# Mutations in a minibinder designed against an Enterococcus MazF family toxin

The target is a MazF family protein from Enterococcus, the toxin component of a toxin-antitoxin system. The site is a largely nonpolar stretch of β-strands and an adjoining helix, with acidic residues along one rim.

Target sequence: MKMNKIVSMYVAYVGKPEGKRRPVLIIENSENEVLFYAITSKFEHKSEHIKKLYFHINDWQDSNLKKESWIDTGTLFVLSKEKIDFKYKDIGELSQKDLNRLEEFLKDRS

The starting design is a 63-residue minibinder: LLYLIIYKFGLGRPVIRFMRRRLRANGGDPEVERALRAYERDPTLETFFALAKAFVRWYRRLQ

The two are predicted to dock like this:
Amino acid sequence: MKMNKIVSMYVAYVGKPEGKRRPVLIIENSENEVLFYAITSKFEHKSEHIKKLYFHINDWQDSNLKKESWIDTGTLFVLSKEKIDFKYKDIGELSQKDLNRLEEFLKDRS
Amino acid sequence: LLYLIIYKFGLGRPVIRFMRRRLRANGGDPEVERALRAYERDPTLETFFALAKAFVRWYRRLQ
């Protein structure tokens, strides 16, 4: 299992006319589901409780992100492909150092 | 497009309590229960993500 791929994902809600494009870290992309965490550059104004769940991407420039960014590990999204037009655009990958740090970050929270 | 958000306050007890509450309220499911036991026995990222998938597949069938 390799969770280092960063993509821009277009997500459209049922009942809303427009989706939004969001950078995400792909945890798993199978025939039936996509598992992912959201990536954001908005960190400063979050509560301290929420900040504890945000993982800083140290090598964000090497990952082809446009700004300093965090992974919001507080919410795992599980998206079913069954009734959804799933599409994405490649951005980059986490560096190996950042991937190792992320794996420890997630384990330490257990 | 439907999101199922699984909150993690760690890879442990809060998520497990949430999932067990939902199982009890909705009659349970053997696949989710097996995945829960696997995660409880060996709490790794692999067992956690397998549990998340099993839970979402089951919970969506209830909707």
């Amino acid at each position: 299992m390799k969770m280092n791929k960063i993509v821009s994902m277009y997500v459209a809600y049922v009942g809303k006319p427009e989706g939004k494009r969001r950078p995400v870290l792909i945890i798993e992309n199978s025939e039936n589901e996509v598992l992912f965490y959201a990536i954001t550059s908005k960190f400063e104004h979050k509560s301290e409780h929420i900040k504890k769940l945000y993982f800083h991407i140290n090598d964000w420039q090497d990952s082809n992100l446009k700004k300093e960014s965090w992974i919001d590990t507080g919410t795992l999204f599980v998206l079913s492909k069954e009734k959804i037009d799933f599409k994405y655009k490649d951005i980059g990958e986490l560096s190996q150092k950042d991937l190792n740090r992320l794996e420890e970050f997630l384990k330490d929270r257990s | 497009l439907l999101y199922l958000i699984i909150y993690k306050f760690g890879l442990g007890r809060p998520v497990i309590r949430f999932m067990r509450r939902r199982l009890r309220a909705n009659g349970g499911d053997p696949e989710v229960e097996r995945a829960l036991r696997a995660y409880e026995r060996d709490p790794t990222l692999e067992t956690f993500f397998a549990l998340a998938k099993a839970f979402v597949r089951w919970y969506r069938r209830l909707q």

The binder's third helix makes most of the initial contact. Its Leu45, Phe48, Phe49 and Val56 cover target residues including Ile27, Leu35, Leu76, Val78 and Leu106, while its Lys53 and Arg57 form salt bridges with target Glu28 and Glu33. Each mutant is made from the best design so far, called the incumbent. All structures and binding outcomes here are computer predictions, not measurements.

## 1. Position 8

This mutant has asparagine in place of Lys8, a binder loop residue that grazes target Gly74. It comes out behind the starting design in the prediction. The model cannot place it reliably, so contacts offer no explanation.

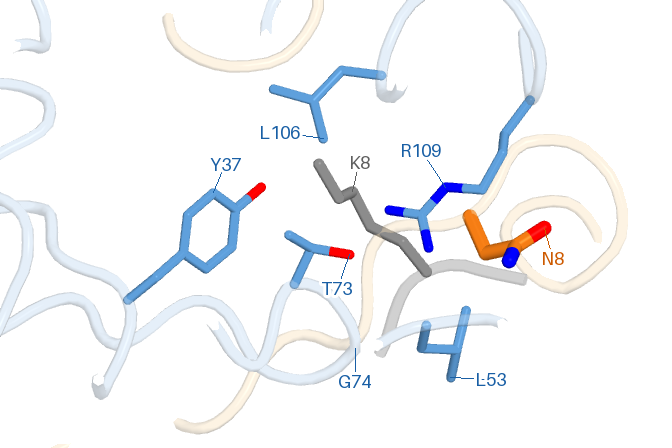
Asparagine (orange) in place of Lys8 (gray), with target residues including Thr73 and Gly74 in blue. These views use one predicted model apiece and draw its polar contacts as dashes; the text goes by what most predictions agree on, which may be fewer bonds.

## 2. Position 11

Aspartate goes in place of Leu11, a loop residue that brushes target Arg109 and Ser110. This mutant is predicted to bind far worse. No dependable pose emerges, but the loop may tolerate a negative charge poorly, even near an arginine.

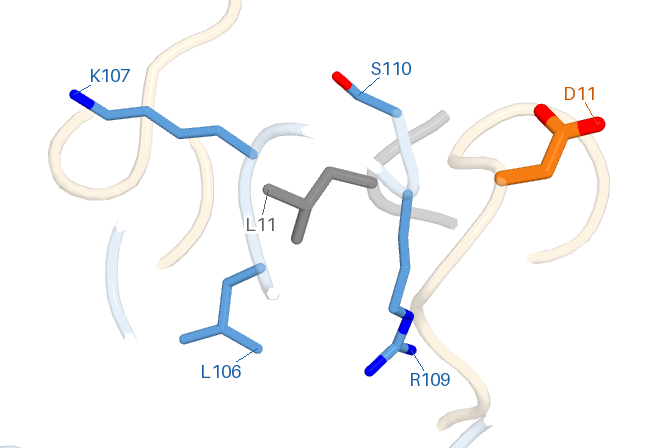
Aspartate in place of Leu11, overlaid on the earlier pose near target Arg109 and Ser110.

## 3. Position 56

In the third helix, alanine stands in place of Val56, which rests on target Val78. The modelled interaction gets stronger, and this mutant becomes the incumbent. Ala56 still meets Val78, while binder Leu4 gains a backbone hydrogen bond to that residue and binder Leu45 reaches target Lys107. The smaller side chain may leave room for the binder's strand to pair with the target's.

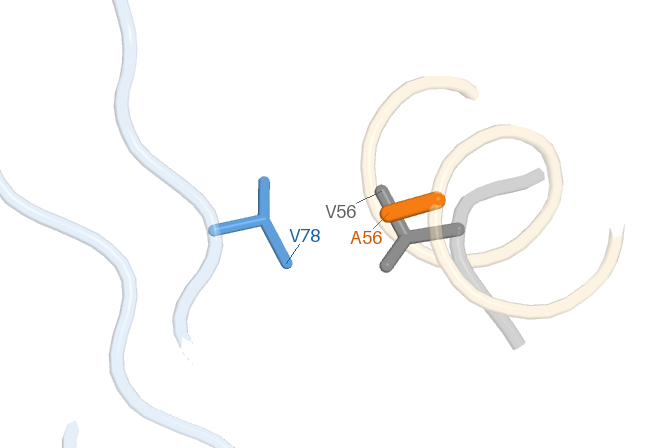
Alanine in place of Val56, beside target Val78.

## 4. Positions 5 and 11

The mutations are alanine in place of Ile5, a strand residue now lying against target Val14, and tyrosine in place of Leu11, near target Arg109 and Ser110. The pair is expected to help, and both are carried forward. Ala5 contacts target Phe77, Tyr11 skims target Lys52, Leu53 and Arg109, and binder Tyr3 leaves target Val11. The strand may sit more comfortably, though neither mutation can be credited alone.

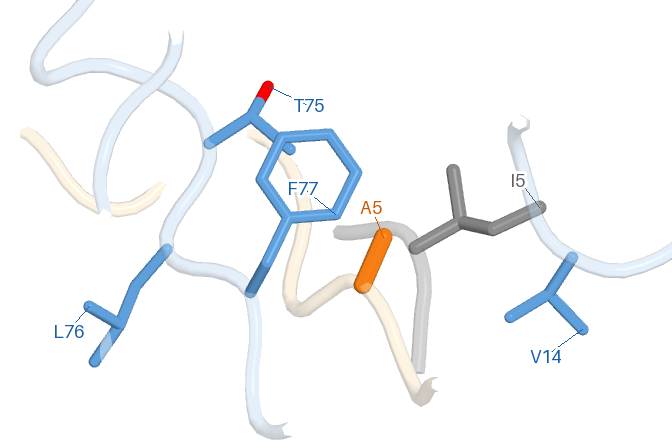
Alanine in place of Ile5, with target Val14, Thr75, Leu76 and Phe77.

## 5. Positions 43 and 52

Glycine in place of Pro43, a loop residue just reaching target Ser110, accompanies tyrosine in place of Ala52, a helix residue lightly touching target Leu76 and Val78. By the model, the mutant is much less likely to bind. Its placement is uncertain; tyrosine could crowd the target strand, or glycine could loosen the loop.

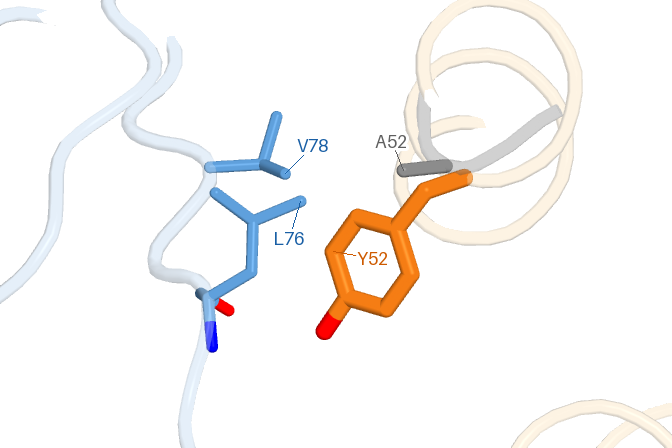
Tyrosine in place of Ala52, overlaid on the earlier pose beside target Leu76 and Val78.

## 6. Positions 44 and 57

This mutant carries arginine in place of Thr44, in the loop near target Ser110, and asparagine in place of Arg57, the salt-bridge partner of target Glu33. It is predicted to bind worse. Arg44 finds no lasting partner, and Asn57 hydrogen-bonds to Glu33. Exchanging a charge pair for a neutral bond is a plausible cost.

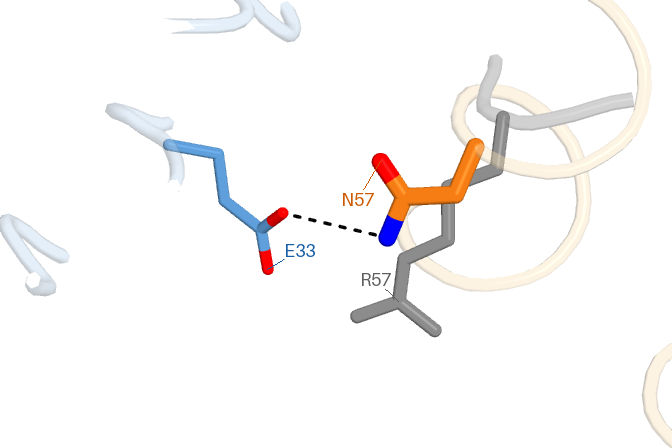
Asparagine in place of Arg57, with target Glu33.

## 7. Positions 8 and 49

Glutamine goes in place of Lys8, whose backbone now bonds to target Gly74, and isoleucine in place of Phe49, which covers target Ile27, Leu35 and Leu76. The modelled interaction gets much weaker. No reliable pose results, but a smaller, branched side chain may fill this nonpolar patch less well than the ring; glutamine may also contribute.

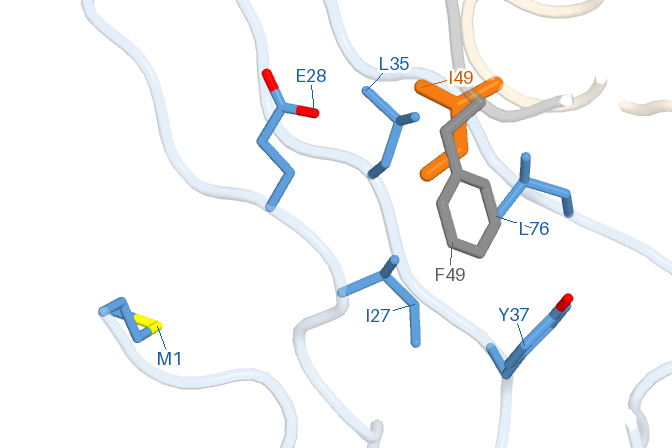
Isoleucine in place of Phe49, among target Ile27, Leu35, Tyr37 and Leu76.

## 8. Positions 11 and 60

Arginine in place of Tyr11, at the edge of target Lys52, Leu53 and Arg109, joins lysine in place of Arg60, a helix residue resting on target Ser80. The combination is expected to hurt. Lys60 keeps that contact, while Arg11 hydrogen-bonds to the backbone of target Leu106 and lies against Arg109 and Ser110. Repulsion between the arginines may outweigh the added bond.

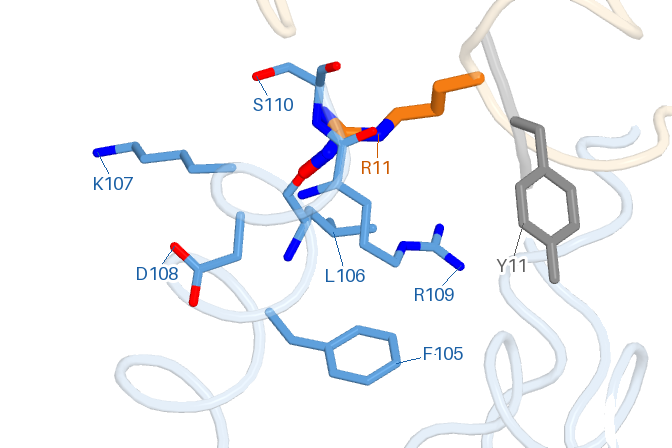
Arginine in place of Tyr11 near target Leu106 and Arg109, with the earlier binder overlaid on the new pose.

## 9. Positions 8 and 45

Here asparagine is in place of Lys8, backbone-bonded to target Gly74, and proline in place of Leu45, which meets target Leu106 and Lys107. The mutant comes out ahead in the prediction and becomes the incumbent. Asn8 lies against target Thr75 and Phe77, and Pro45 retains leucine's partners. Proline often suits the start of a helix and may steady this one. Asparagine alone is unfavorable in mutant 1, but the different background leaves the credit uncertain.

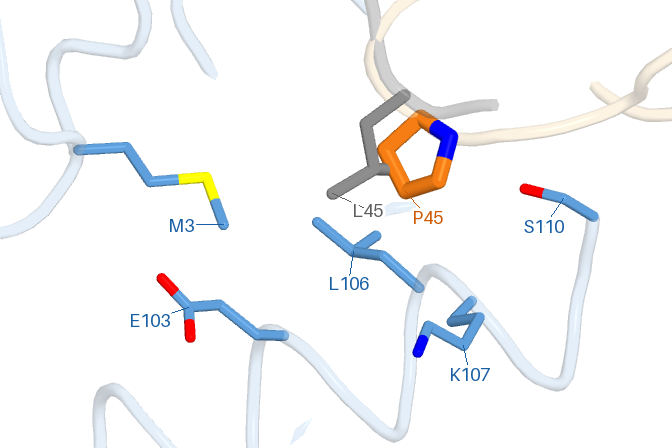
Proline in place of Leu45, beside target Leu106 and Lys107.

## 10. Positions 2 and 9

Two loop residues change: arginine in place of Leu2, which contacts target Ile84, and glutamine in place of Phe9, which rests on target Val78 and shares a backbone hydrogen bond with Leu76. Predicted binding is about the same, so the incumbent stays. Arg2 only brushes target Leu79 and Ile84, as Gln9 does Gly74 and Arg109. These looser contacts do not explain the level result.

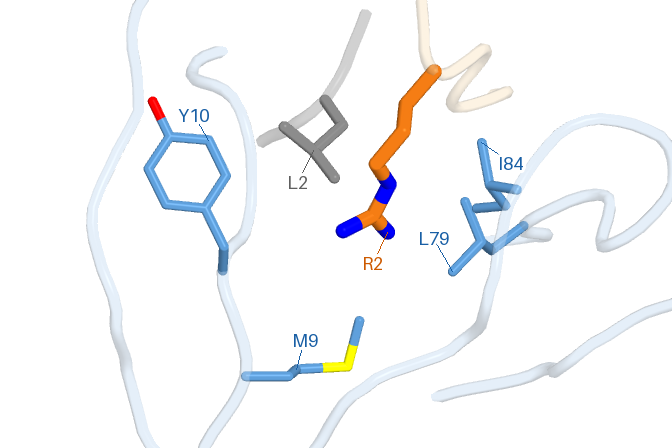
Arginine in place of Leu2 near target Leu79 and Ile84, with the earlier binder overlaid on the new pose.

## 11. Positions 9 and 12

Glutamine in place of Phe9, the partner of target Leu76 and Val78, now comes with proline in place of Gly12, a loop residue without a consistent target contact. The mutant falls far behind in the prediction. It has no trustworthy pose; losing the ring, restricting the loop, or both could be responsible.

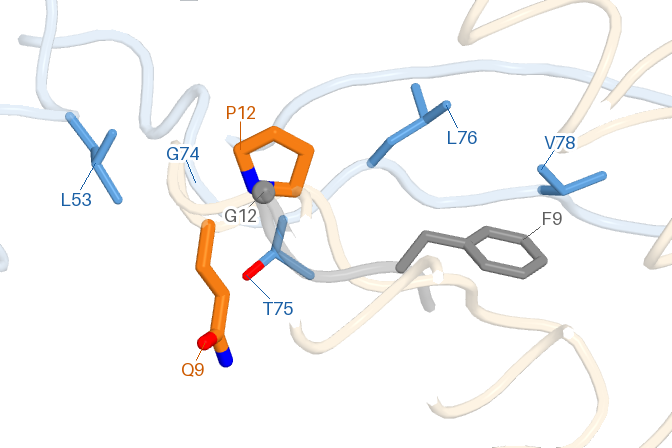
Glutamine in place of Phe9 and proline in place of Gly12, overlaid on the earlier pose near target Leu76 and Val78.

## 12. Positions 8 and 9

Proline goes in place of Asn8, which contacts target Thr75 and Phe77, and threonine in place of Phe9, beside target Leu76 and Val78. The modelled interaction gets weaker. The binder shifts: Pro8 has no stable contact, Thr9 hydrogen-bonds to the backbone of target Arg109 and Ser110, and Leu2 leaves target Ile84. Proline's missing amide hydrogen and the lost ring may both disturb strand pairing.

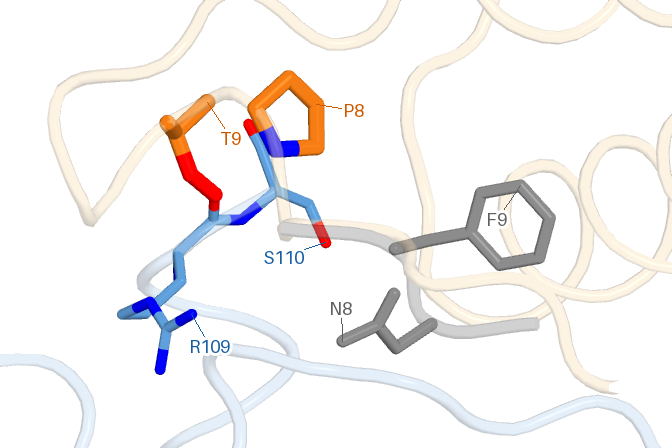
Proline in place of Asn8 and threonine in place of Phe9, with target Arg109 and Ser110 and the earlier binder overlaid.

## 13. Position 45

The sole mutation is glutamate in place of Pro45, which sits against target Leu106 and Lys107. It is expected to hurt considerably. The pose moves, leaving Glu45 in faint contact with target Leu106 and Ser110. A flexible, charged side chain seems ill suited to a spot that accepts leucine or proline.

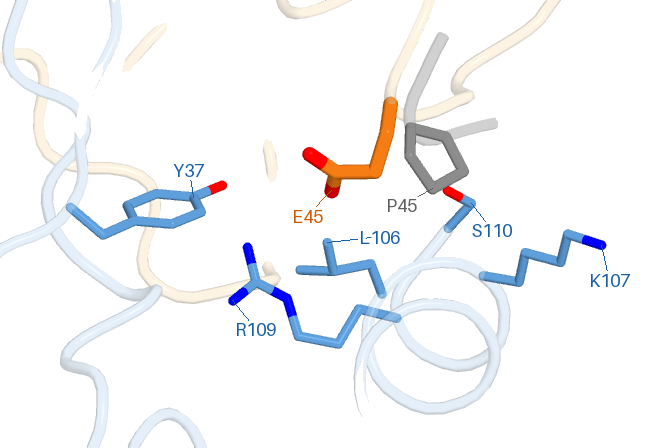
Glutamate in place of Pro45, near target Leu106, Lys107 and Ser110.

## 14. Position 9

Glutamine in place of Phe9, which engages target Leu76 and Val78, now appears alone. The mutant is predicted to bind far worse. Although no pose is dependable, the ring's nonpolar packing probably matters in this incumbent. Glutamine could thus account for mutant 11, while Arg2 apparently offsets it in mutant 10, for reasons the contacts do not reveal.

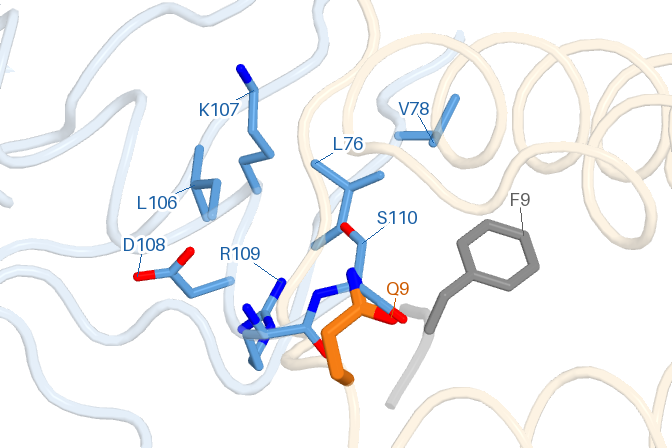
Glutamine in place of Phe9, overlaid on the earlier pose with target Leu76, Val78 and Arg109.

## 15. Positions 5 and 7

The strand receives glutamine in place of Ala5 and phenylalanine in place of Tyr7, residues whose backbones bond to target Ser80 and Val78, respectively. The mutant is more likely to bind, by the model, and becomes the incumbent. Gln5 now lies against target Phe77, and Phe7 against target Thr75. The changed partners suggest that the strand slides into a better-fitting alignment, though the mutations' separate effects are unknown.

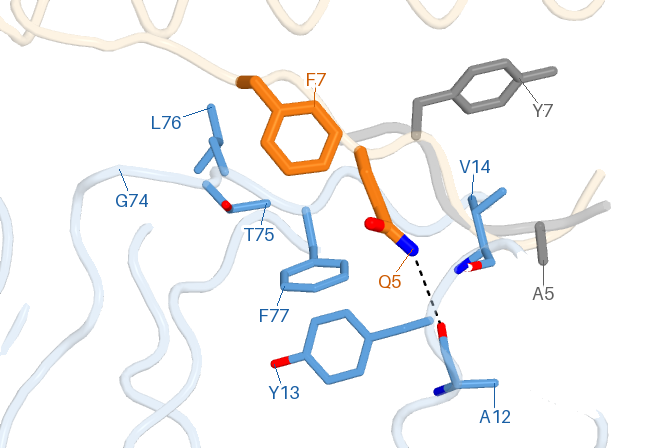
Glutamine in place of Ala5 and phenylalanine in place of Tyr7, near target Thr75 and Phe77, with the earlier binder overlaid.

## 16. Positions 53 and 57

Histidine goes in place of both Lys53 and Arg57, which form salt bridges with target Glu28 and Glu33; the lysine also lies along target Leu35. The modelled interaction becomes far weaker. The binder cannot be placed with confidence, but histidine, shorter and mostly neutral, probably sustains neither charge pair.

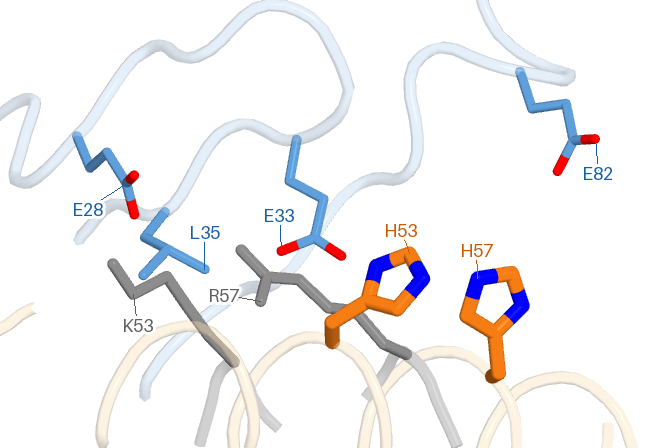
Histidine in place of Lys53 and Arg57, with target Glu28, Glu33, Leu35 and Glu82.

## 17. Positions 45 and 57

Valine in place of Pro45, against target Leu106 and Lys107, is paired with tyrosine in place of Arg57, opposite target Glu33. The prediction puts this mutant far behind. In a shifted pose, Val45 meets target Met3, Tyr57 hydrogen-bonds to Glu33, and binder Lys53 gains a salt bridge to that glutamate. Binder Phe48 loses target Leu76, however, and binder Arg60 loses its salt bridge to target Glu82, suggesting a poorly seated helix.

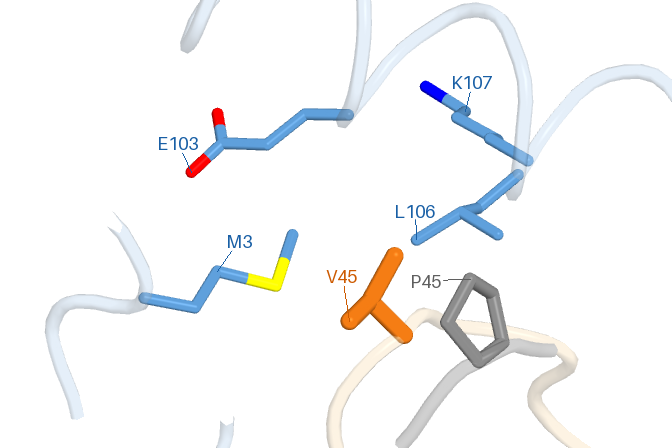
Valine in place of Pro45, with target Met3, Leu106 and Lys107.

## 18. Positions 6 and 43

This mutant has leucine in place of Ile6, a strand residue backbone-bonded to target Leu76, and lysine in place of Pro43, which grazes target Ser110. It is less likely to bind, by the model. Both contacts persist and so do not explain the result. Leucine's lower strand preference or a more flexible loop might.

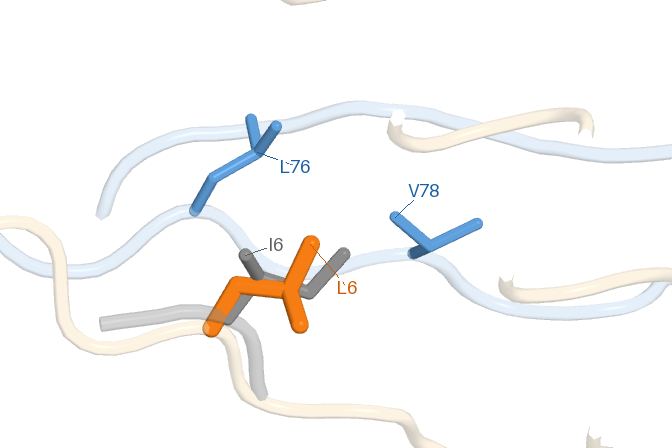
Leucine in place of Ile6, beside target Leu76 and Val78.

## 19. Positions 5 and 7

Phenylalanine stands in place of Gln5, which meets target Phe77, and leucine in place of Phe7, which meets target Thr75. Predicted binding is much worse. Both new side chains only skim the target strand, and binder Phe48 loses target Leu76. A poorer fit along the strand may unsettle the helix too.

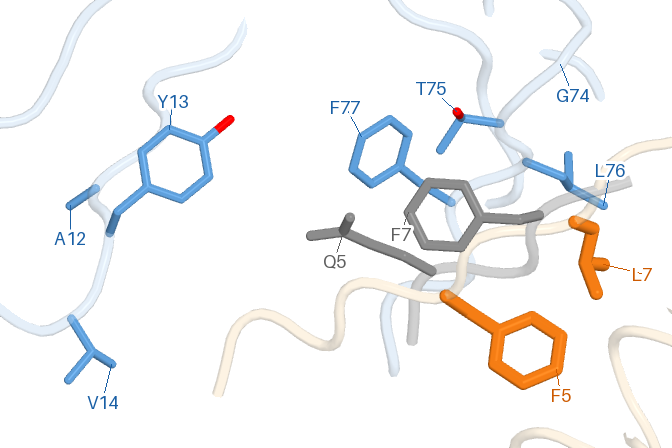
Phenylalanine in place of Gln5 and leucine in place of Phe7, near target Thr75, Leu76 and Phe77.

## The resulting design

Mutant 15 is the best overall and is predicted to bind far better than the starting design. It differs from the start in carrying Gln5, Phe7, Asn8, Tyr11, Pro45 and Ala56, and its modelled interface is confident.

Final sequence: LLYLQIFNFGYGRPVIRFMRRRLRANGGDPEVERALRAYERDPTPETFFALAKAFARWYRRLQ

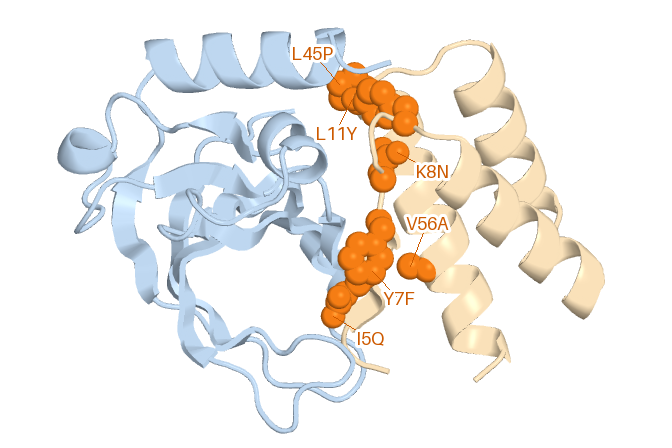
The final complex, with the target pale blue, the binder pale orange and side chains that differ from the start as orange spheres.

## What the target wants from a binder

The predictions favor a strand paired with the target's own, with the backbones of binder Leu2, Leu4, Ile6 and Asn8 bonding to target Ser80, Val78, Leu76 and Gly74. Binder Tyr3 lies on target Phe36 and Leu79, Gln5 on target Phe77, and Phe7 on target Thr75. Aromatic residues suit the following loop, where Phe9 finally rests on target His49 and Leu53, and Tyr11 on target Arg109.

On the binder's helix, they favor proline at 45, phenylalanines at 48 and 49 over the nonpolar patch around target Leu76, and a small residue at 56 facing target Val78. Long, positive side chains at 53, 57 and 60 complement target Glu28, Glu33 and Glu82.

The predictions disfavor acidic residues at binder positions 11 and 45, and glutamine alone at 9. With less certainty, because the mutations come in pairs, they also argue against bulk at 52, losing the ring at 7 or 49, and removing the positive charges at 53 and 57.